User: An arginine in a loop of my target, a DKNYY family protein from Myroides, sits right beside an aspartate. How does this nanobody meet that charged pair?
The target: MIIDINQHKISIGSKYDIYVDREKKYFGDQKIFRLFAEIHLSSEETKQQVFMVKKKFFFIYPTYVLTDARGREAKLEMKSYWKTHYQCTYNQKVYDIYPHRGRKCSVFENGKQVAWWDKASVSWFNGDNYQITANDDADQQFLIACCLAYDNYTYKSQDKGLFNYDIGNLIFQNRSFDKTWTPKQSI
The starting nanobody: QVQLQESGGGLVQPGGSLRLSCSASGSISGFFYLGWYRQALGKQRELVANIRNSGRTVYIDSVKGRFTISRDNAKNMVYLQMNSLKPEDTAVYFCNASSLSQREPGRFEAYWGQGTQVTVSS

Here is the predicted structure of the unmutated complex.
């Protein structure tokens, strides 16, 4: 499946229009507070919140907490100083996120690739856009929330310049991008 | 490169039916998406129906139960059967074919037809 996340920046924060296989399925609202930021991901059909993404600043480095509609929490953690590996445990599954050159990321569920995403690869939308390519049986709500957390994690932490990001990715890549991987489809 | 050509548009009364056809100049079996979009006067182009290479279909709510998308890979044709037409279905209808790029993962290569006018007049 293909998930398109279209970000529209507003006076304070952002709004998101989110499409799954070209159908608008979700929307997001970002709110920025003095000590934290929140993104509320909601279903277009039900208008109910399906995830909240919250940035907390009480650790040595920022931690993003993803909370689903049932109150289950997942923490997006940076596993390497060079920003070459992120990890999140959710719903008894371990998700590994490996950044690649050009703002691409591969996503693994229990060691098996389930998705990848890219920024600025889509010409159909105004503003910033992410496209997630994922297996049809992948958890789409979690992948969206995780991508939104990752974008806020890396974008905010990398405003100091290109050197820290690109040098880390050039020298200390944890996993290479698999050009041959294609999404599993369901009948 | 694939060329797409729509046909079957026209003028129809409310409650009537039309079948749109999209002829491709090459194989359509490799496209991840085949779909129909429409653009009403003064509005943005919107999805109407989409069919994946797996056969999974998506429709916008306003056409569910009235419109049916189908494909014929042997004939390189995409169809949109439009039943119970309403004045609000009046638009230019576009055929679209999209594939995942093998050179640039995550990028789509998209092809569009020229469009066919559908007019539903009371």
């Amino acid at each position: 499946m293909i998930i398109d996340i279209n970000q529209h920046k507003i006076s304070i924060g952002s709004k998101y229009d989110i499409y799954v296989d070209r159908e608008k399925k979700y929307f997001g609202d970002q709110k920025i507070f003095r000590l934290f930021a929140e993104i509320h991901l909601s279903s277009e059909e039900t208008k109910q919140q399906v995830f909240m993404v919250k940035k907390k600043f009480f650790f040595i480095y920022p931690t993003y907490v993803l909370t689903d509609a049932r109150g289950r929490e997942a923490k997006l953690e940076m596993k390497s100083y060079w920003k070459t590996h992120y990890q999140c445990t959710y719903n008894q599954k371990v998700y590994d996120i490996y950044p690649h050159r050009g703002r691409k990321c591969s996503v693994f569920e229990n060691g098996k690739q389930v998705a990848w995403w890219d920024k600025a690869s889509v010409s159909w939308f105004n503003g910033d856009n992410y496209q997630i390519t994922a297996n049809d049986d992948a958890d789409q709500q979690f992948l969206i929330a995780c991508c939104l957390a990752y974008d806020n994690y890396t974008y905010k932490s990398q405003d100091k310049g290109l050197f820290n990001y690109d040098i880390g990715n050039l020298i200390f890549q944890n996993r290479s991008f698999d050009k041959t991987w294609t999404p599993k489809q369901s009948i | 490169q694939v060329q797409l050509q729509e046909s079957g548009g026209g003028l129809v009364q409310p409650g009537g039916s039309l079948r749109l056809s999209c002829s491709a100049s090459g194989s359509i079996s490799g496209f991840f998406y085949l779909g129909w979009y429409r653009q009403a006067l003064g509005k943005q182009r919107e999805l109407v129906a989409n069919i994946r290479n797996s056969g999974r279909t998506v429709y916008i709510d306003s056409v569910k139960g009235r419109f049916t998308i189908s494909r014929d890979n042997a004939k390189n044709m995409v169809y949109l059967q439009m039943n119970s037409l309403k004045p609000e279905d009046t638009a230019v209808y576009f055929c679209n074919a999209s594939s995942l790029s093998q050179r640039e993962p995550g990028r789509f290569e998209a092809y569009w037809g020229q469009g066919t006018q559908v007019t539903v007049s009371s």

Advisor: Every structure and effect on binding here is a computed prediction, not a measurement. Numbering is sequential, without an antibody scheme. Binder Tyr33 lies against that pair, target Asp21 and Arg22, while binder Arg52 forms salt bridges with target Asp21 and Asp136. Changes are always in the binder, and each design is compared with the template, the best so far.

User: Are glutamine in place of Phe32, histidine in place of Tyr59 and arginine in place of Ser98 tolerated?

Advisor: No, predicted affinity drops sharply, with no reliable pose. Phe32 in CDR1 loses its ring against target Ile2 and Gln185. Ser98 in CDR3 hydrogen-bonds to target Arg22, which may repel another arginine. Tyr59 has no steady contact to lose.

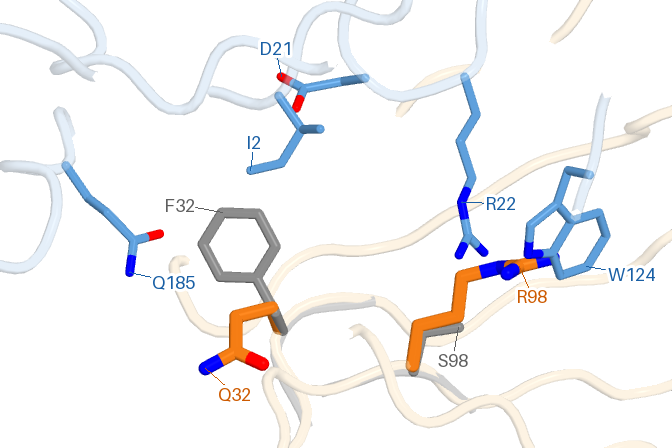
Arg98 and Gln32 overlaid on the template pose near target Ile2, Arg22 and Gln185, with old side chains gray, new ones orange and target residues blue. Throughout, dashed lines are the polar contacts of just the one model drawn; the text counts only contacts that most of the models share.

User: Do asparagine in place of Arg52 and leucine in place of Phe108 gain affinity?

Advisor: No, modelled affinity falls steeply. Asparagine cannot reproduce the salt bridges of Arg52 in CDR2, and leucine removes a CDR3 ring resting on target Ile2. Either could contribute.

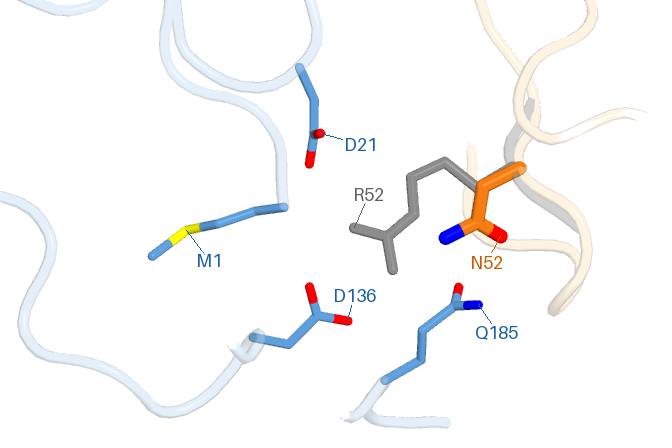
Asn52 overlaid near target Asp21, Asp136 and Gln185.

User: Does a design with leucine in place of Phe32 and tryptophan in place of Tyr59 outperform the template?

Advisor: No, it is predicted to bind far worse. Leucine stays hydrophobic but may cover target Ile2 less well than a flat ring. The bulkier tryptophan could also interfere.

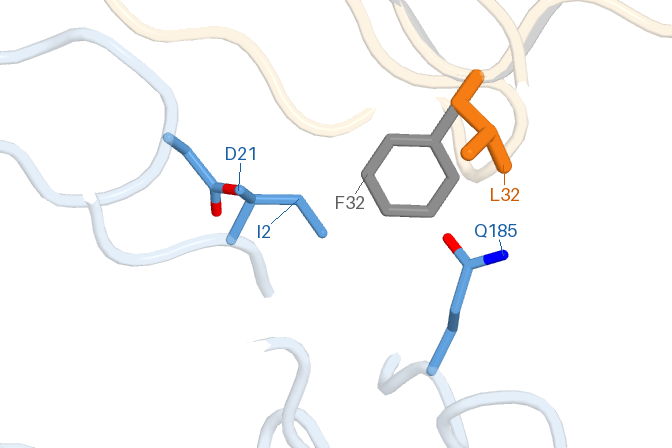
Leu32 overlaid near target Ile2 and Gln185.

User: Is affinity retained with threonine in place of Arg52, glycine in place of Arg56 and glutamate in place of Phe108?

Advisor: No, a large loss is predicted. CDR2 gives up positive charges near target Asp136, although Arg56 only grazes it, and an acid replaces the ring on hydrophobic target Ile2.

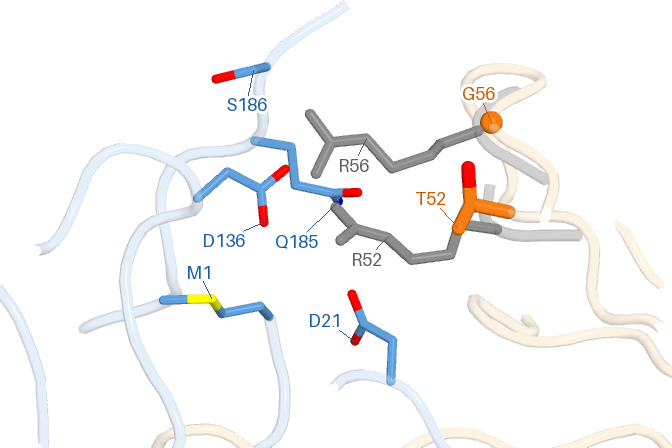
Thr52 and Gly56 overlaid near target Asp21, Asp136 and Ser186.

User: Is there a gain from tyrosine in place of Asn50, glycine in place of Ser98 and histidine in place of Phe108?

Advisor: No, expected affinity declines, and the pose is uncertain. Glycine has no hydroxyl for target Arg22, histidine offers target Ile2 a more polar ring, and tyrosine may crowd target Asp21, which Asn50 only brushes.

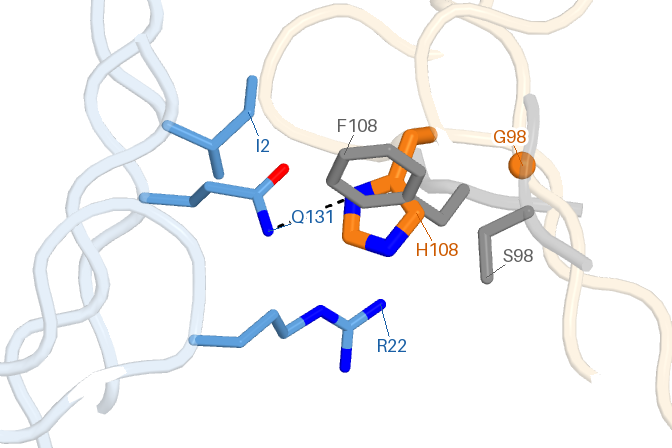
His108 and Gly98 with target Ile2, Arg22 and Gln131.

User: Do glutamine in place of Arg56 and aspartate in place of Ser98 beat the template?

Advisor: No, predicted binding is much weaker. An acid facing target Arg22 looks sensible, and Arg56 only skims target Asp136 and Ser186. With no dependable new pose, the contacts leave this unexplained.

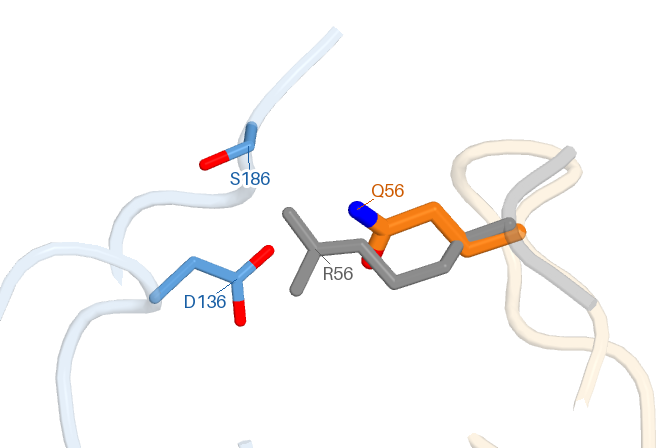
Gln56 with target Asp136 and Ser186.

User: Can the binder accept asparagine in place of Tyr33 and serine in place of Gly106?

Advisor: No, computed affinity suffers badly. Tyr33 lies across target Ile2, Asp21 and Arg22 and hydrogen-bonds to Asp21, probably too wide a span for asparagine. Serine might also restrict CDR3 near target Trp116.

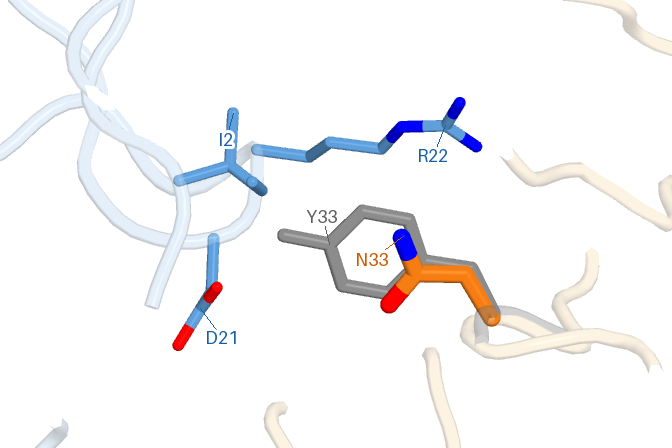
Asn33 overlaid near target Ile2, Asp21 and Arg22.

User: Does asparagine in place of Ser54 raise affinity?

Advisor: Yes, predicted affinity improves, and this becomes the template. This CDR2 position remains peripheral, trading light contact with target Gln185 for Asp136. The benefit may be indirect: binder Arg56 gains a salt bridge to target Asp21 and binder Asn50 settles against target Arg22, though binder Asn96 loses its hydrogen bond there.

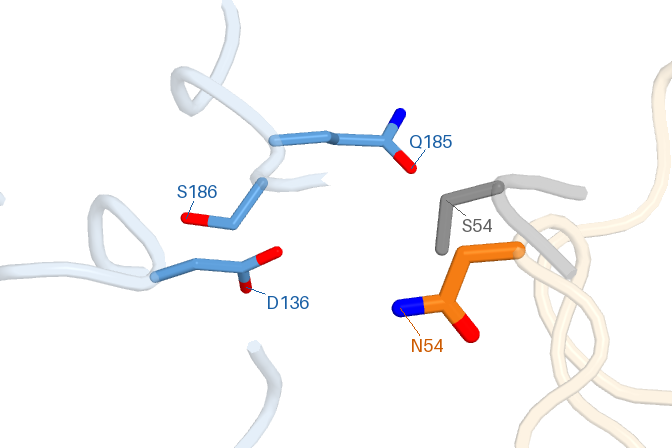
Asn54 with target Asp136, Gln185 and Ser186.

User: Is a design with lysine in place of Tyr33, glycine in place of Asn96 and leucine in place of Pro105 stronger?

Advisor: No, it is modelled as far weaker. Lysine removes the ring and brings positive charge toward target Arg22, which Asn96 now hardly reaches. Leucine may reshape CDR3 where Pro105 meets target Phe177 and Lys179.

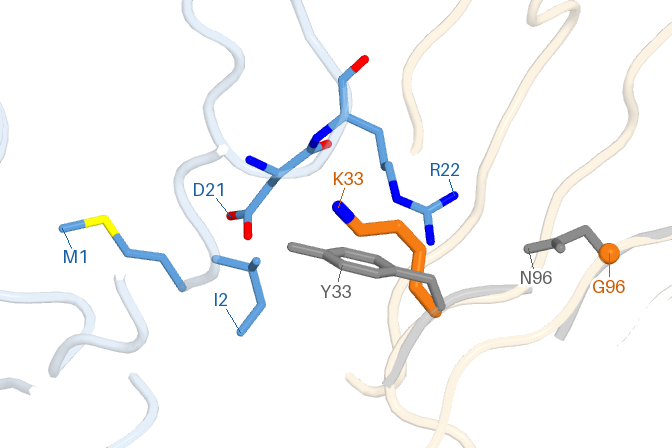
Lys33 and Gly96 overlaid near target Asp21 and Arg22.

User: Are asparagine in place of Tyr33, phenylalanine in place of Arg52 and tyrosine in place of Gly106 tolerated?

Advisor: No, predicted affinity plunges. Both the tyrosine hydrogen bond and the Arg52 salt bridge to target Asp21 are removed, and a ring at 106 may not fit beside target Trp116.

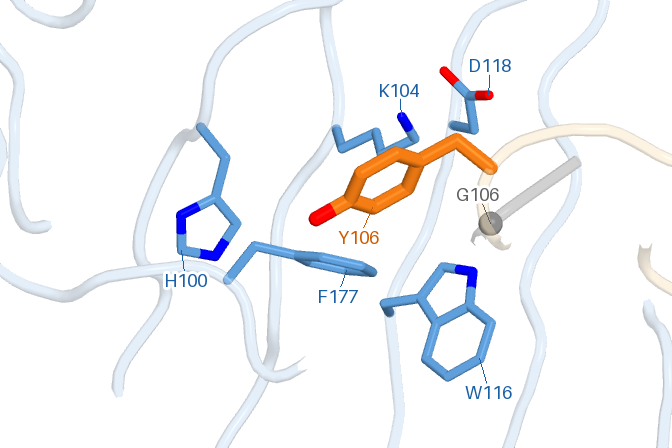
Tyr106 overlaid near target Lys104, Trp116 and Phe177.

User: Do aspartate in place of Phe32, glycine in place of Tyr33 and tryptophan in place of Gly106 help?

Advisor: No, a heavy loss is expected. CDR1 gives up both rings covering target Ile2, while tryptophan demands room where glycine only skirts the target.

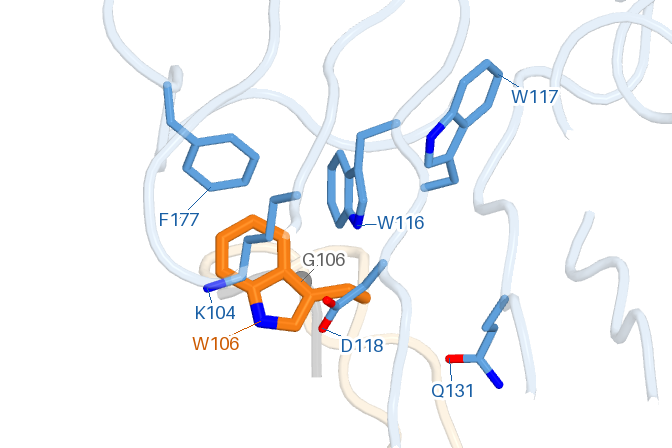
Trp106 overlaid near target Trp116, Asp118 and Phe177.

User: Does alanine in place of Phe32 outperform the template?

Advisor: No, predicted binding is far poorer, and this time a single change is responsible. A methyl group presumably cannot replace the ring's packing on target Met1 and Ile2.

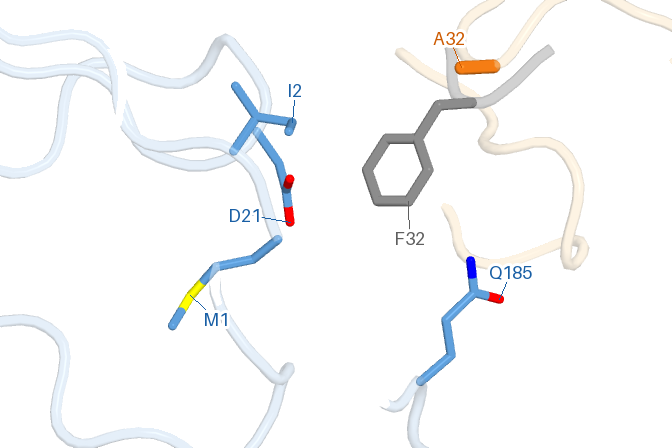
Ala32 with target Met1, Ile2 and Gln185.

User: Does affinity survive isoleucine in place of Phe32, phenylalanine in place of Asn53 and lysine in place of Gly106?

Advisor: No, it falls severely in the prediction. Branched isoleucine may fit target Ile2 poorly, phenylalanine cannot keep the hydrogen bond from Asn53 to target Gln185, and lysine approaches the like-charged target Lys104.

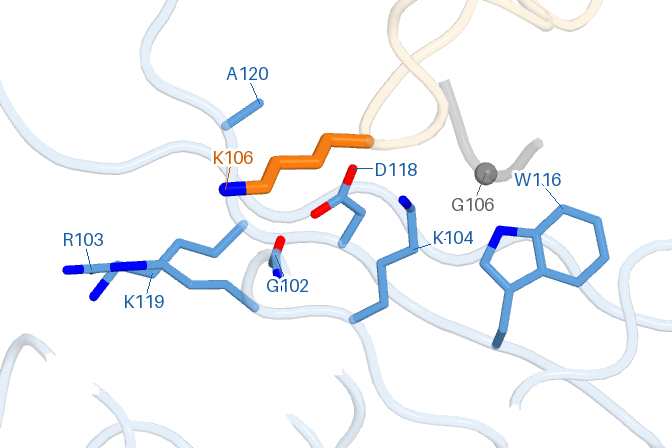
Lys106 overlaid near target Lys104, Trp116 and Asp118.

User: Are glutamate in place of Ser98 and asparagine in place of Phe108 a gain?

Advisor: Yes, modelled affinity rises, giving a new template with a shifted pose. Glu98 replaces a hydrogen bond to target Arg22 with a salt bridge and rests on target Trp124. Asn108 gives up packing on target Ile2, only brushing Arg22 and Gln131. Glutamate may reach better than the earlier aspartate, but neither is tested alone.

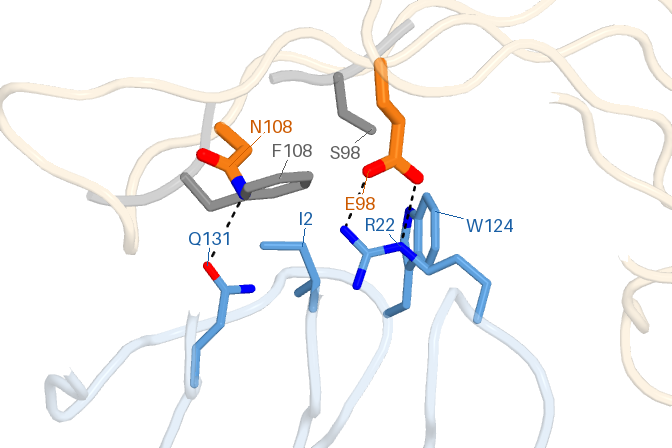
Asn108 and Glu98 with target Arg22, Trp124 and Gln131.

User: Do histidine in place of Tyr59, isoleucine in place of Leu100 and aspartate in place of Glu104 surpass that?

Advisor: Yes, predicted binding improves, and all three carry forward. Ile100 keeps leucine's contact with target Ile2, where binder Phe32 regains packing lost in the shift. Binder Gln102 and Pro105 gain contacts with target Thr182 and Ala120, respectively. His59 stays marginal, and Asp104 moves near the like-charged target Asp118, so better overall seating is only a plausible explanation.

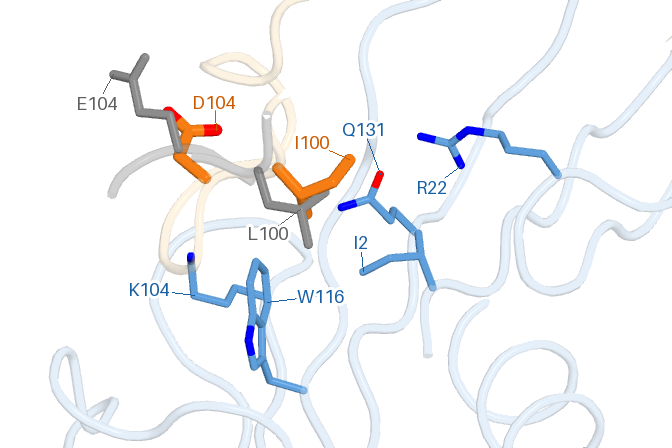
Ile100 and Asp104 with target Ile2, Lys104 and Trp116.

User: Are alanine in place of Arg52, leucine in place of Asn54 and phenylalanine in place of Asn108 tolerated?

Advisor: No, much of the predicted affinity is lost. These nonpolar side chains cannot supply the Arg52 salt bridges or the hydrogen bonds that Asn54 and Asn108 now make to target Gln185 and Gln131, respectively.

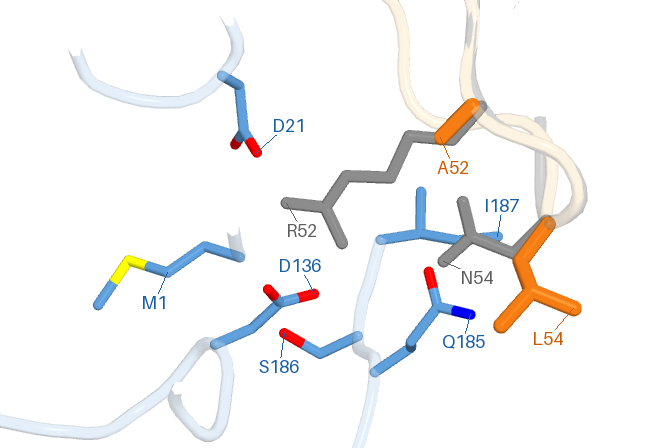
Leu54 and Ala52 overlaid near target Asp21, Asp136 and Gln185.

User: Does alanine in place of Pro105 increase affinity?

Advisor: No, computed affinity is about unchanged, so the template keeps proline. Alanine loses packing on target Trp116 and Ala120, retains Asp118 and Gln131, and adds a backbone hydrogen bond to Asp118, which may compensate.

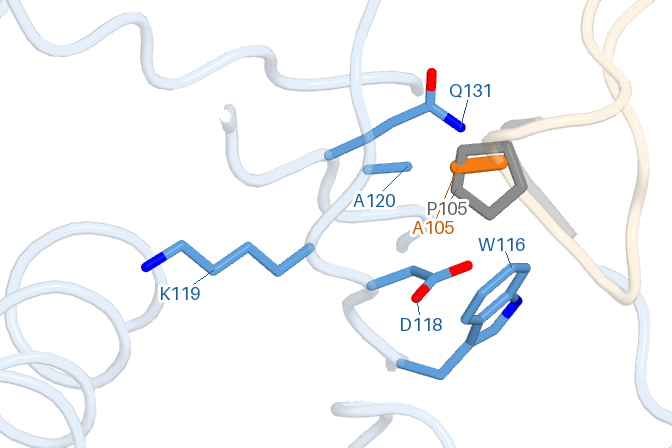
Ala105 with target Trp116, Asp118, Ala120 and Gln131.

User: Which design is best overall?

Advisor: The one carrying Asn54, His59, Glu98, Ile100, Asp104 and Asn108. It is predicted to bind far better than the start, with a confidently modelled interface.
Its sequence: QVQLQESGGGLVQPGGSLRLSCSASGSISGFFYLGWYRQALGKQRELVANIRNNGRTVHIDSVKGRFTISRDNAKNMVYLQMNSLKPEDTAVYFCNAESISQRDPGRNEAYWGQGTQVTVSS

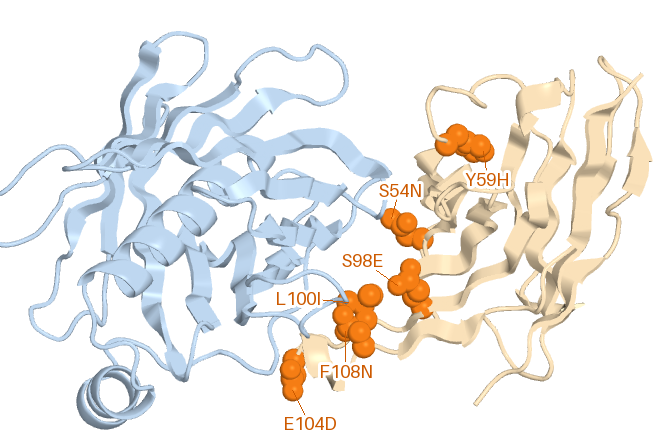
The final complex, with the target pale blue, the binder pale orange and side chains that differ from the start as orange spheres.

User: What does this target want from a binder?

Advisor: The predictions favor hydrophobic cover for target Ile2, from binder Phe32, Tyr33 and Ile100, and complementary charges beside it: binder Arg52 for target Asp21 and Asp136, Arg56 for Asp136, and Glu98 for Arg22. Binder asparagines at 53 and 54 suit target Gln185, and one at 108 suits target Gln131. Position 105 accepts proline or alanine.

The clearest thing to avoid is stripping the ring from binder Phe32. The predictions also disfavor replacing Tyr33 or Arg52 and enlarging Gly106, though that evidence comes only from combined changes.